Scientist: The target is a DUF2095 domain-containing protein from a Candidatus Bathyarchaeota archaeon: MEGEKMRFRVKRGDVEVEVEGPAEYVKGKLESMLEILLKKPGEPVRERVQEFPETLKGVMEKTPEGRPYLSIPVELLTSKEALALFLYALKPKKLSDQELSEIMTSGWKTMKAEAVRARASELRRDGKLVSEDGLYSLSGAGIQWVENEVLNKIRQEARQSLEEA

The starting design is a 73-residue minibinder: GRRRLLELVQEGEDDDYWFFSLYYRDENDRVLAQANLPIPKDASAASVASRVSRFLDAARRRDRLAAEGRFLN

Folding the sequences together gives this model.
């Protein structure tokens, strides 16, 4: 009994919210989920299942359908940097070359799976990416590189653009 | 392992109330416990959470006892 998962699902009109976990976790979430659902009719009751890390504020957003996209100019990033940034944003999820091709094409610019594999190979050689069973994720060094170099480059460009406007 | 679903479903409303049903279901969607939960529209989330939590505790207790063979049928 204590080893089972419990789902708590609430349906109110067009709104449906669900949380899953051990029973004590679910009990701890009851009040917060009910606060969302007992708000006035017509208020948006949309809980995003995964929020991007705070380090991505102003850099990556989601469409209303939940698709990630970069909100910065396409030319600010190399393909290698963009690949790493999507893996960073979607961690700890591991992604195939095909999945990354689709996500990057819709959220940045066209990236064929072959190009993804080539950029991933470069990142892996640099010690920034791990590949397991055809699925990619950032290494600890890869995460540090994104946070300390890629995102700093973006923030520096954003600051300069504001001063020039 | 075993899966359970606690479900709160709006069945209706009037000017003063939301009318919910509470369900506690097993992995085959069989209802193990249920209750009506009229909620005043000015009720606090905390008070409603307390009512739902009490229902869940009772449902889980009954489910545990049934699994042990004490209150089958």
């Amino acid at each position: 009994m204590e080893g089972e998962k419990m789902r708590f699902r609430v349906k109110r009109g067009d709104v449906e919210v669900e949380v899953e976990g051990p029973a004590e976790y679910v009990k701890g979430k009851l009040e917060s989920m009910l606060e969302i659902l007992l708000k006035k009719p017509g208020e948006p009751v949309r809980e995003r299942v995964q929020e991007f890390p705070e380090t991505l504020k102003g850099v990556m957003e989601k469409t209303p359908e939940g698709r990630p996209y970069l909100s910065i100019p396409v030319e600010l990033l190399t393909s290698k940097e963009a690949l790493a940034l999507f893996l960073y944003a979607l961690k700890p999820k591991k992604l195939s070359d095909q999945e990354l091709s689709e996500i990057m094409t819709s959220g940045w610019k066209t990236m064929k799976a072959e190009a993804v594999r080539a950029r991933a190979s470069e990142l892996r050689r640099d010690g920034k990416l791990v590949s397991e069973d055809g699925l990619y994720s950032l290494s600890g060094a890869g995460i540090q590189w994104v946070e300390n170099e890629v995102l700093n480059k973006i923030r520096q460009e954003a600051r300069q653009s504001l001063e020039e406007a | 392992g075993r899966r359970r679903l606690l479900e709160l479903v709006q069945e209706g409303e009037d000017d003063d109330y939301w009318f919910f049903s509470l369900y506690y279901r097993d992995e085959n969607d069989r209802v193990l416990a249920q209750a009506n939960l009229p909620i005043p529209k000015d009720a606090s989330a905390a008070s409603v959470a307390s009512r739902v939590s009490r229902f869940l505790d009772a449902a889980r207790r009954r489910d545990r006892l049934a699994a042990e063979g004490r209150f089958l049928n």

Where do they meet?

Colleague: The binder's first strand pairs, backbone to backbone, with the target strand running from Lys5 to Lys11. The binder's helix lies against a target helix, covering greasy Leu30, Leu34 and Leu38. Every structure and binding effect here is a computed estimate, not a measurement.

Scientist: Would the Q10D+E11R+L37Q mutant outcompete the starting design?

Colleague: Plausibly not; they are predicted to be evenly matched. Binder Asp10 keeps glutamine's contacts with target Lys11 and Arg12 but loses a hydrogen bond to Gly13. Binder positions 11 and 37 make no lasting contact either way. The start remains the running best.

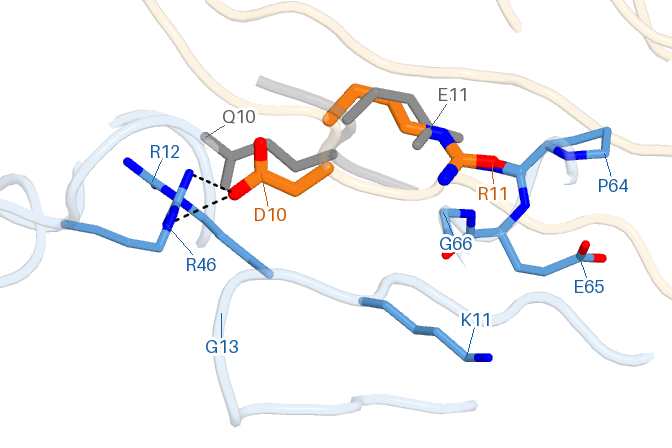
Q10D and E11R near target Lys11, Arg12 and Gly13, with old side chains gray, new ones orange and target residues blue. Dashes in these pictures mark polar contacts in a single prediction; the text follows the consensus of the predictions, so the two can differ.

Scientist: Does R4M+A46P+R60I render the binder less effective?

Colleague: No, about equally effective in the prediction. Binder position 4 bonds to target Lys5 and Arg7 through its backbone, which methionine can do too. Binder Pro46 settles against target Glu31, while Ile60 gives up a salt bridge to target Glu24. Gains and losses may cancel.

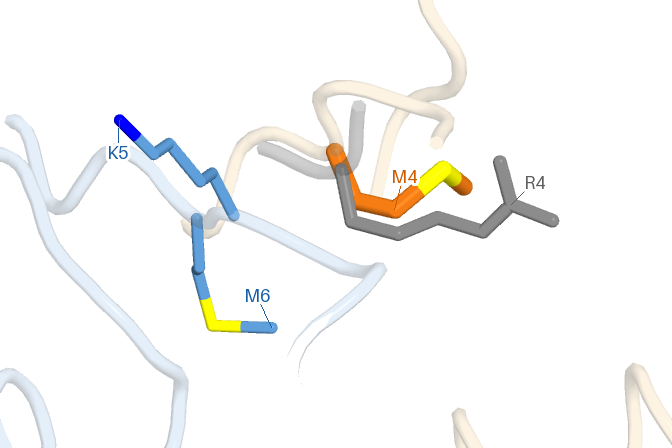
R4M beside target Lys5 and Met6.

Scientist: Does R2F+L6Y+A49K weaken or strengthen the grip?

Colleague: Weakens it, by prediction, and no reliable pose emerges. Binder Leu6 normally rests on target Phe8, and Ala49 on Leu30 and Glu31, so larger side chains may crowd both spots. Binder Arg2, beside target Glu4, also changes, so the blame can't be assigned.

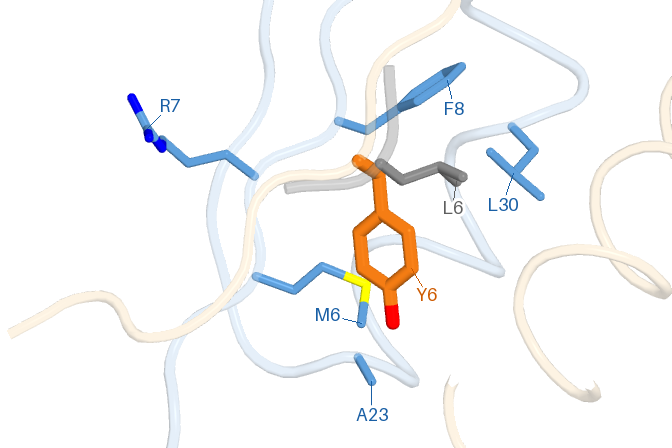
L6Y among target Met6, Phe8, Ala23 and Leu30.

Scientist: Tighter or looser binding after E7S+Q10E+R60K?

Colleague: Predicted looser, with the placement uncertain. Serine can't replace binder Glu7's salt bridges to target Arg9 and Lys11, a plausible cause. But the swaps also alter binder Gln10, beside target Arg12, and Arg60, which pairs with target Glu24.

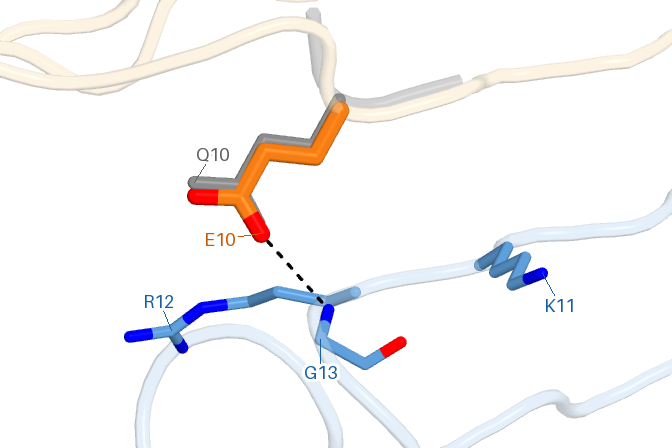
Q10E near target Lys11, Arg12 and Gly13.

Scientist: Does R2Q+D63N+R64N raise, lower or preserve binding?

Colleague: It is expected to preserve it. Binder Gln2 only grazes target Glu4 and Lys5, where arginine made firmer contact, and binder positions 63 and 64 stay out of the interface. Arg2's contacts seem dispensable here.

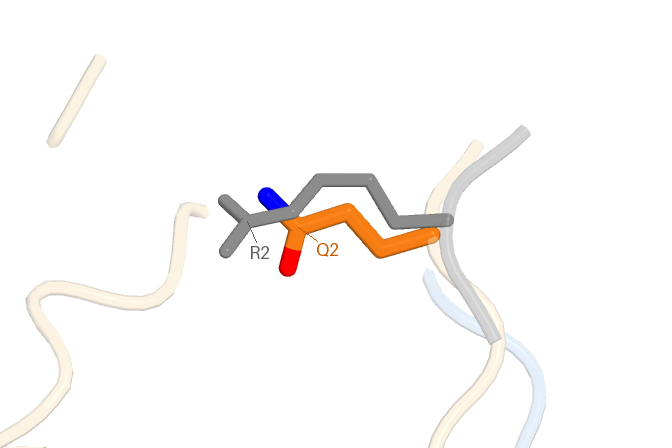
R2Q, with no target residue close enough to draw.

Scientist: How does binding shift, if at all, with L6T+L8W+S53D?

Colleague: Downward in the model, which finds no dependable pose. Binder Leu6 and Leu8 normally meet target Phe8 and Val10. Threonine offers less greasy surface, tryptophan needs far more room, and binder Asp53 would put a charge near target Leu30. Any of these could hurt.

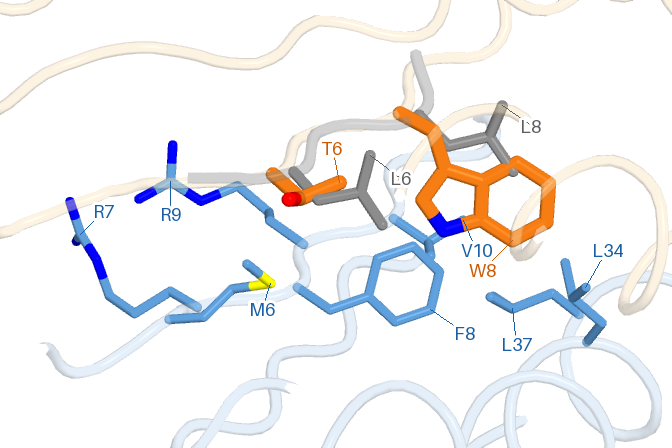
L8W and L6T near target Phe8, Val10, Leu34 and Leu37.

Scientist: Would R3H outcompete the running best?

Colleague: Plausibly not; the prediction is a tie. Binder His3 lies against target Lys5, which arginine only brushed, but that contact brings no evident advantage.

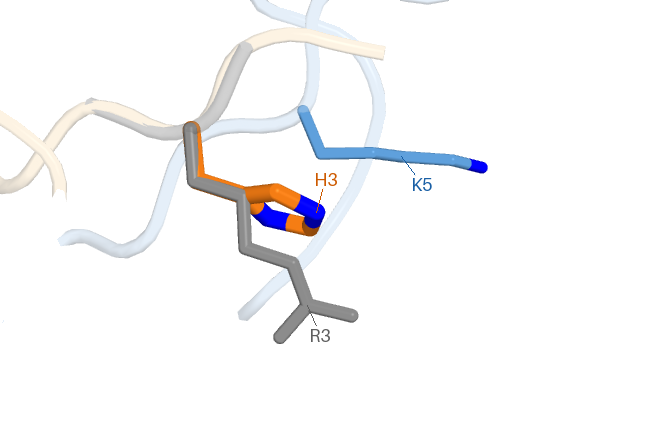
R3H beside target Lys5.

Scientist: Does V9W+Q10D+W18R make the binder less effective?

Colleague: No, more effective by prediction, and this becomes the running best. Binder Trp9 offers a broad ring to target Lys11, which valine hardly reached. Binder Asp10 now forms a salt bridge with target Arg12. Binder Arg18, despite sitting near that same positive charge, hydrogen-bonds to the backbone of target Leu37 and Lys40, at a helix end where exposed carbonyls suit arginine. The pose shifts, and binder Glu13 engages target Gly42 and Glu43. The swaps share the credit, though Q10D gave no gain in its earlier company.

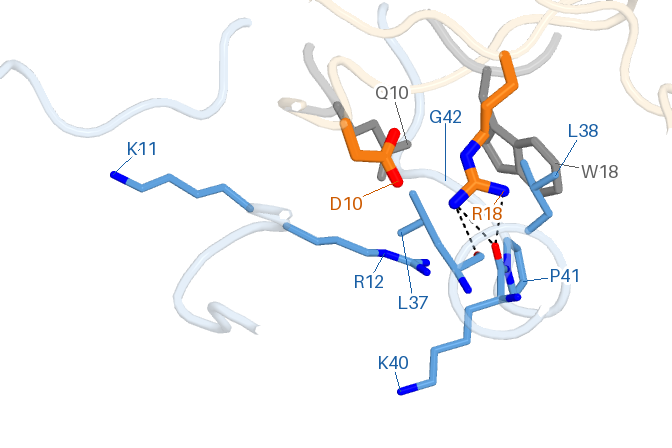
W18R and Q10D near target Arg12, Leu37, Lys40 and Gly42.

Scientist: Does R4F weaken or strengthen the grip?

Colleague: Neither; the modelled grip is essentially unchanged. Binder Phe4 keeps the backbone bonds to target Lys5 and Arg7 and leans on Glu4, without apparent benefit.

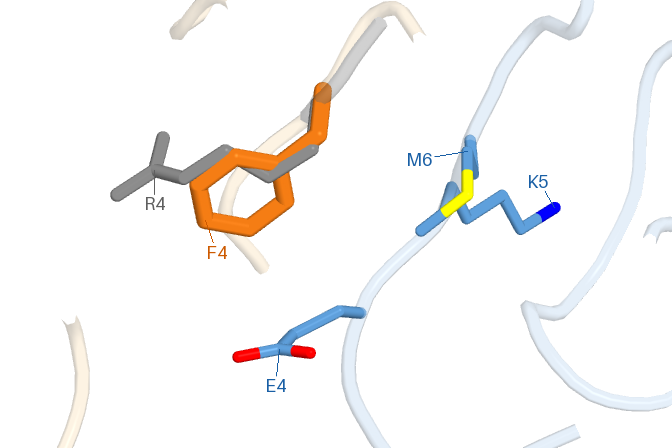
R4F near target Glu4, Lys5 and Met6.

Scientist: Tighter or looser after R3M+A49F+L56I?

Colleague: Much looser, as predicted, with no trustworthy pose. Binder Ala49 sits close against target Leu30 and Glu31, where a phenyl ring may not fit. Branched Ile56 could also disturb leucine's fit against target Met6 and Lys27. Removing binder Arg3's charge from beside target Arg7 seems a less likely culprit.

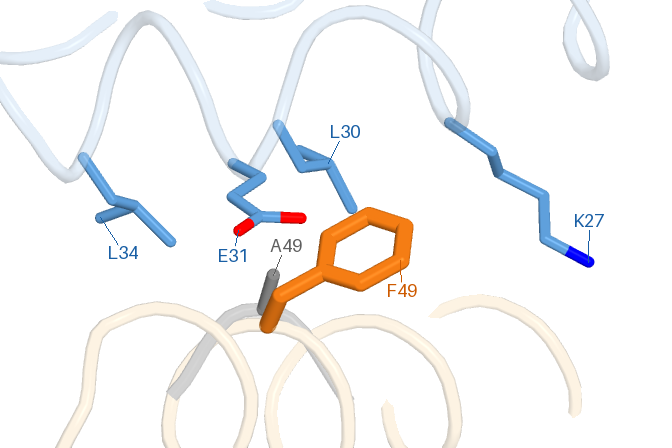
A49F facing target Lys27, Leu30, Glu31 and Leu34.

Scientist: Does A46G+A49E+V52L raise, lower or preserve binding?

Colleague: It lowers predicted binding sharply and leaves the pose unresolved. Binder Glu49 would face target Glu31, a like charge, while Gly46 may loosen the binder helix and Leu52 alters the contact with target Leu30. All three replacements of Ala49 so far accompany losses, suggesting a need for smallness, though none comes alone.

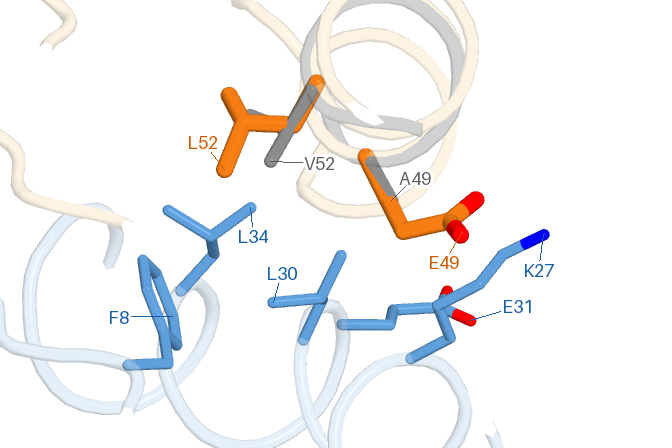
A49E and V52L near target Leu30, Glu31 and Leu34.

Scientist: How does binding shift with E13L+R30Y+S53T?

Colleague: It doesn't appreciably, in the model. Binder Leu13 keeps the backbone bonds to target Glu43 and Val45 but loses glutamate's hydrogen bond to Gly42. Binder Tyr30 reaches target Thr105, Trp108 and Lys109, while Thr53, like serine, only skims the target helix. More contact needn't mean a better design.

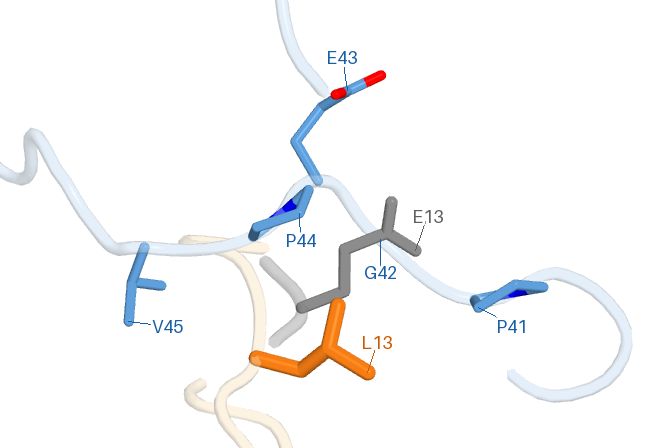
E13L along the target loop from Pro41 to Val45.

Scientist: Would R4Q outcompete the running best?

Colleague: Yes, it is predicted to, and it takes over. Binder Gln4 keeps the backbone bond to target Arg7 but loses the one to Lys5. As the pose adjusts, binder Arg3 bonds with target Arg7 and Glu20, and binder Leu5 meets target Phe8. That rearrangement may be the benefit. Shedding positive charge can't be the whole explanation, since Phe4 does that without a gain.

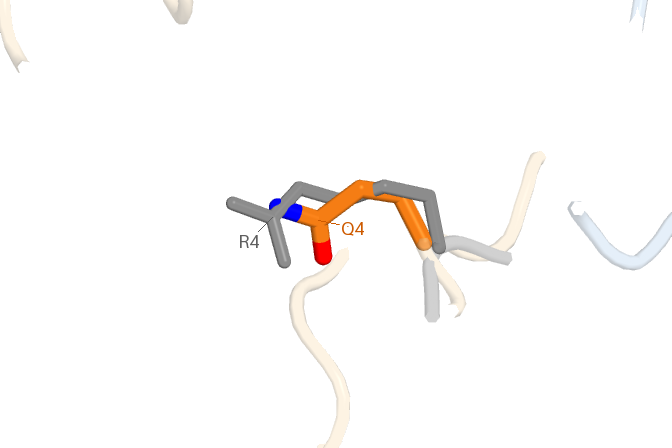
R4Q, with no target residue near enough to show.

Scientist: Does R3H+A46S+V52Y leave the binder less effective?

Colleague: No, it is computed to be more effective, and becomes the running best. Binder Tyr52 spans target Leu30 and Leu34, where valine reached only Leu30. Binder His3 lies against target Lys5 and hydrogen-bonds to Glu20, replacing a salt bridge, while Ser46 still just grazes target Glu31. Fuller cover of the leucines is an attractive explanation, and R3H alone was neutral earlier, but nothing isolates tyrosine.

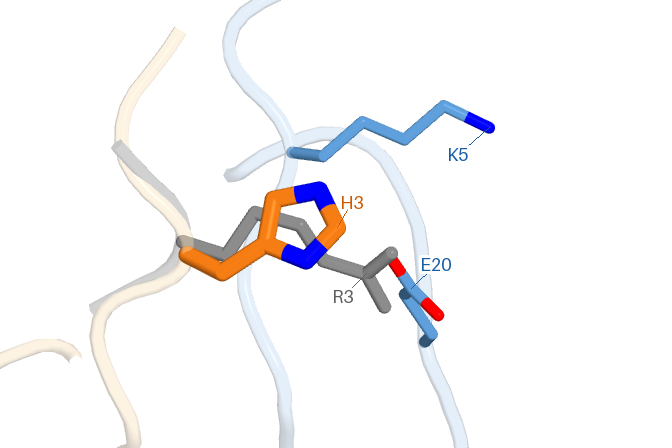
R3H with target Lys5 and Glu20.

Scientist: Does L8M weaken or strengthen the grip?

Colleague: It greatly weakens the predicted grip, and no convincing pose remains. Binder Leu8 rests on target Phe8 while its backbone pairs with Arg9 and Lys11. Methionine is also greasy, but longer and more flexible. As this is a lone swap, leucine's shape seems to matter.

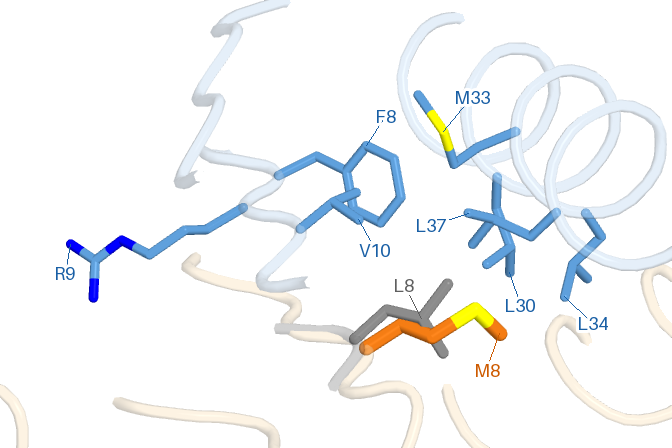
L8M among target Phe8, Val10, Leu30, Met33, Leu34 and Leu37.

Scientist: Tighter or looser after R2K+E11Q+Y24M?

Colleague: Far looser in the prediction, without a settled pose. The contacts hardly explain it: lysine could in principle keep binder Arg2's salt bridge to target Glu4, and binder Glu11 and Tyr24 make only glancing contact. Tyr24 might support the binder's own fold, but that is a guess.

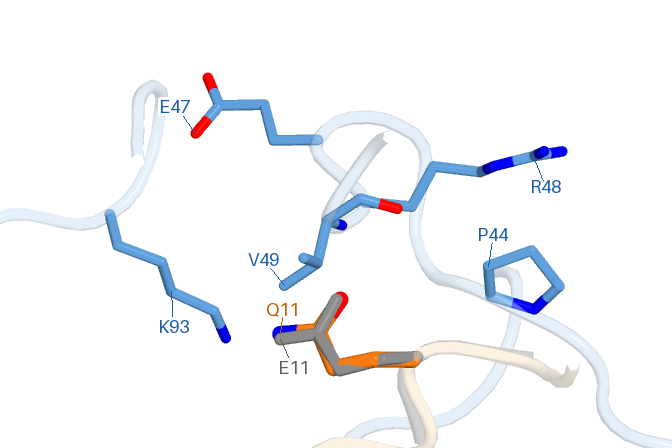
E11Q near target Pro44, Glu47 and Arg48.

Scientist: Does L5T+E11R+R60M raise, lower or preserve binding?

Colleague: It is expected to lower it. Binder Thr5 hydrogen-bonds to target Arg7 but loses leucine's contact with Phe8. Binder Arg11 gains a salt bridge to target Glu47, while Met60 trades one with target Glu4 for contact with Ala23. Binder Trp9 and Asp10 also lose contacts with the target's Gly42 to Val45 loop. The new bonds apparently don't repay the losses.

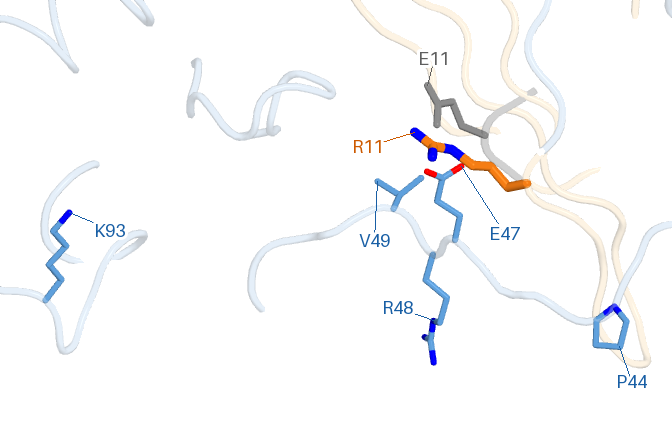
E11R near target Pro44, Glu47 and Arg48.

Scientist: And how does binding shift with L6F+E7A+F20L?

Colleague: Steeply downward, by prediction, with no credible pose. Alanine can't make binder Glu7's salt bridges to target Arg9 and Lys11. Binder Phe6 may crowd target Phe8 and Val26, and Leu20 may cover target Leu34, Leu37 and Leu38 less well than phenylalanine. Their shares can't be separated.

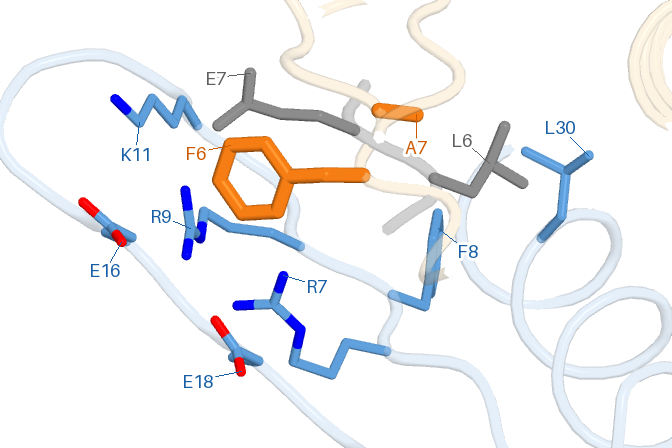
L6F and E7A near target Phe8, Arg9, Lys11 and Leu30.

Scientist: Which design comes out best overall?

Colleague: The one carrying R3H+R4Q+V9W+Q10D+W18R+A46S+V52Y. It is predicted to bind far better than the start, with a confidently modelled interface: GRHQLLELWDEGEDDDYRFFSLYYRDENDRVLAQANLPIPKDASASSVASRYSRFLDAARRRDRLAAEGRFLN

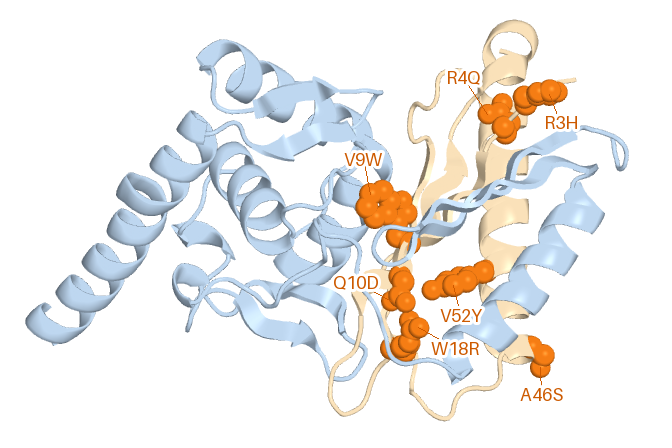
The final complex, with the target pale blue, the binder pale orange and side chains that differ from the start as orange spheres.

Scientist: So what does this target want from a binder?

Colleague: The predictions favor a strand paired with target Arg7 to Lys11, carrying leucines at binder positions 5, 6 and 8 against target Phe8. Leu8 has the clearest support, since even methionine is costly. Acidic side chains at binder positions 7 and 10 complement target Arg9, Lys11 and Arg12, and glutamine is favored at binder position 4.

They also favor greasy cover for the target's helix leucines, from binder Phe20, Val48 and Tyr52, with a small alanine at 49. Binder Trp9 against target Lys11 and Arg18 at the end of the target helix belong to a favorable combination, though their separate worth is unknown.

The changes to avoid are reshaping binder Leu6 or Leu8, removing Glu7's charge, and putting bulk or charge at 49, bearing in mind that most of that evidence comes from combined swaps. Extra contacts around the rim often bring no predicted gain.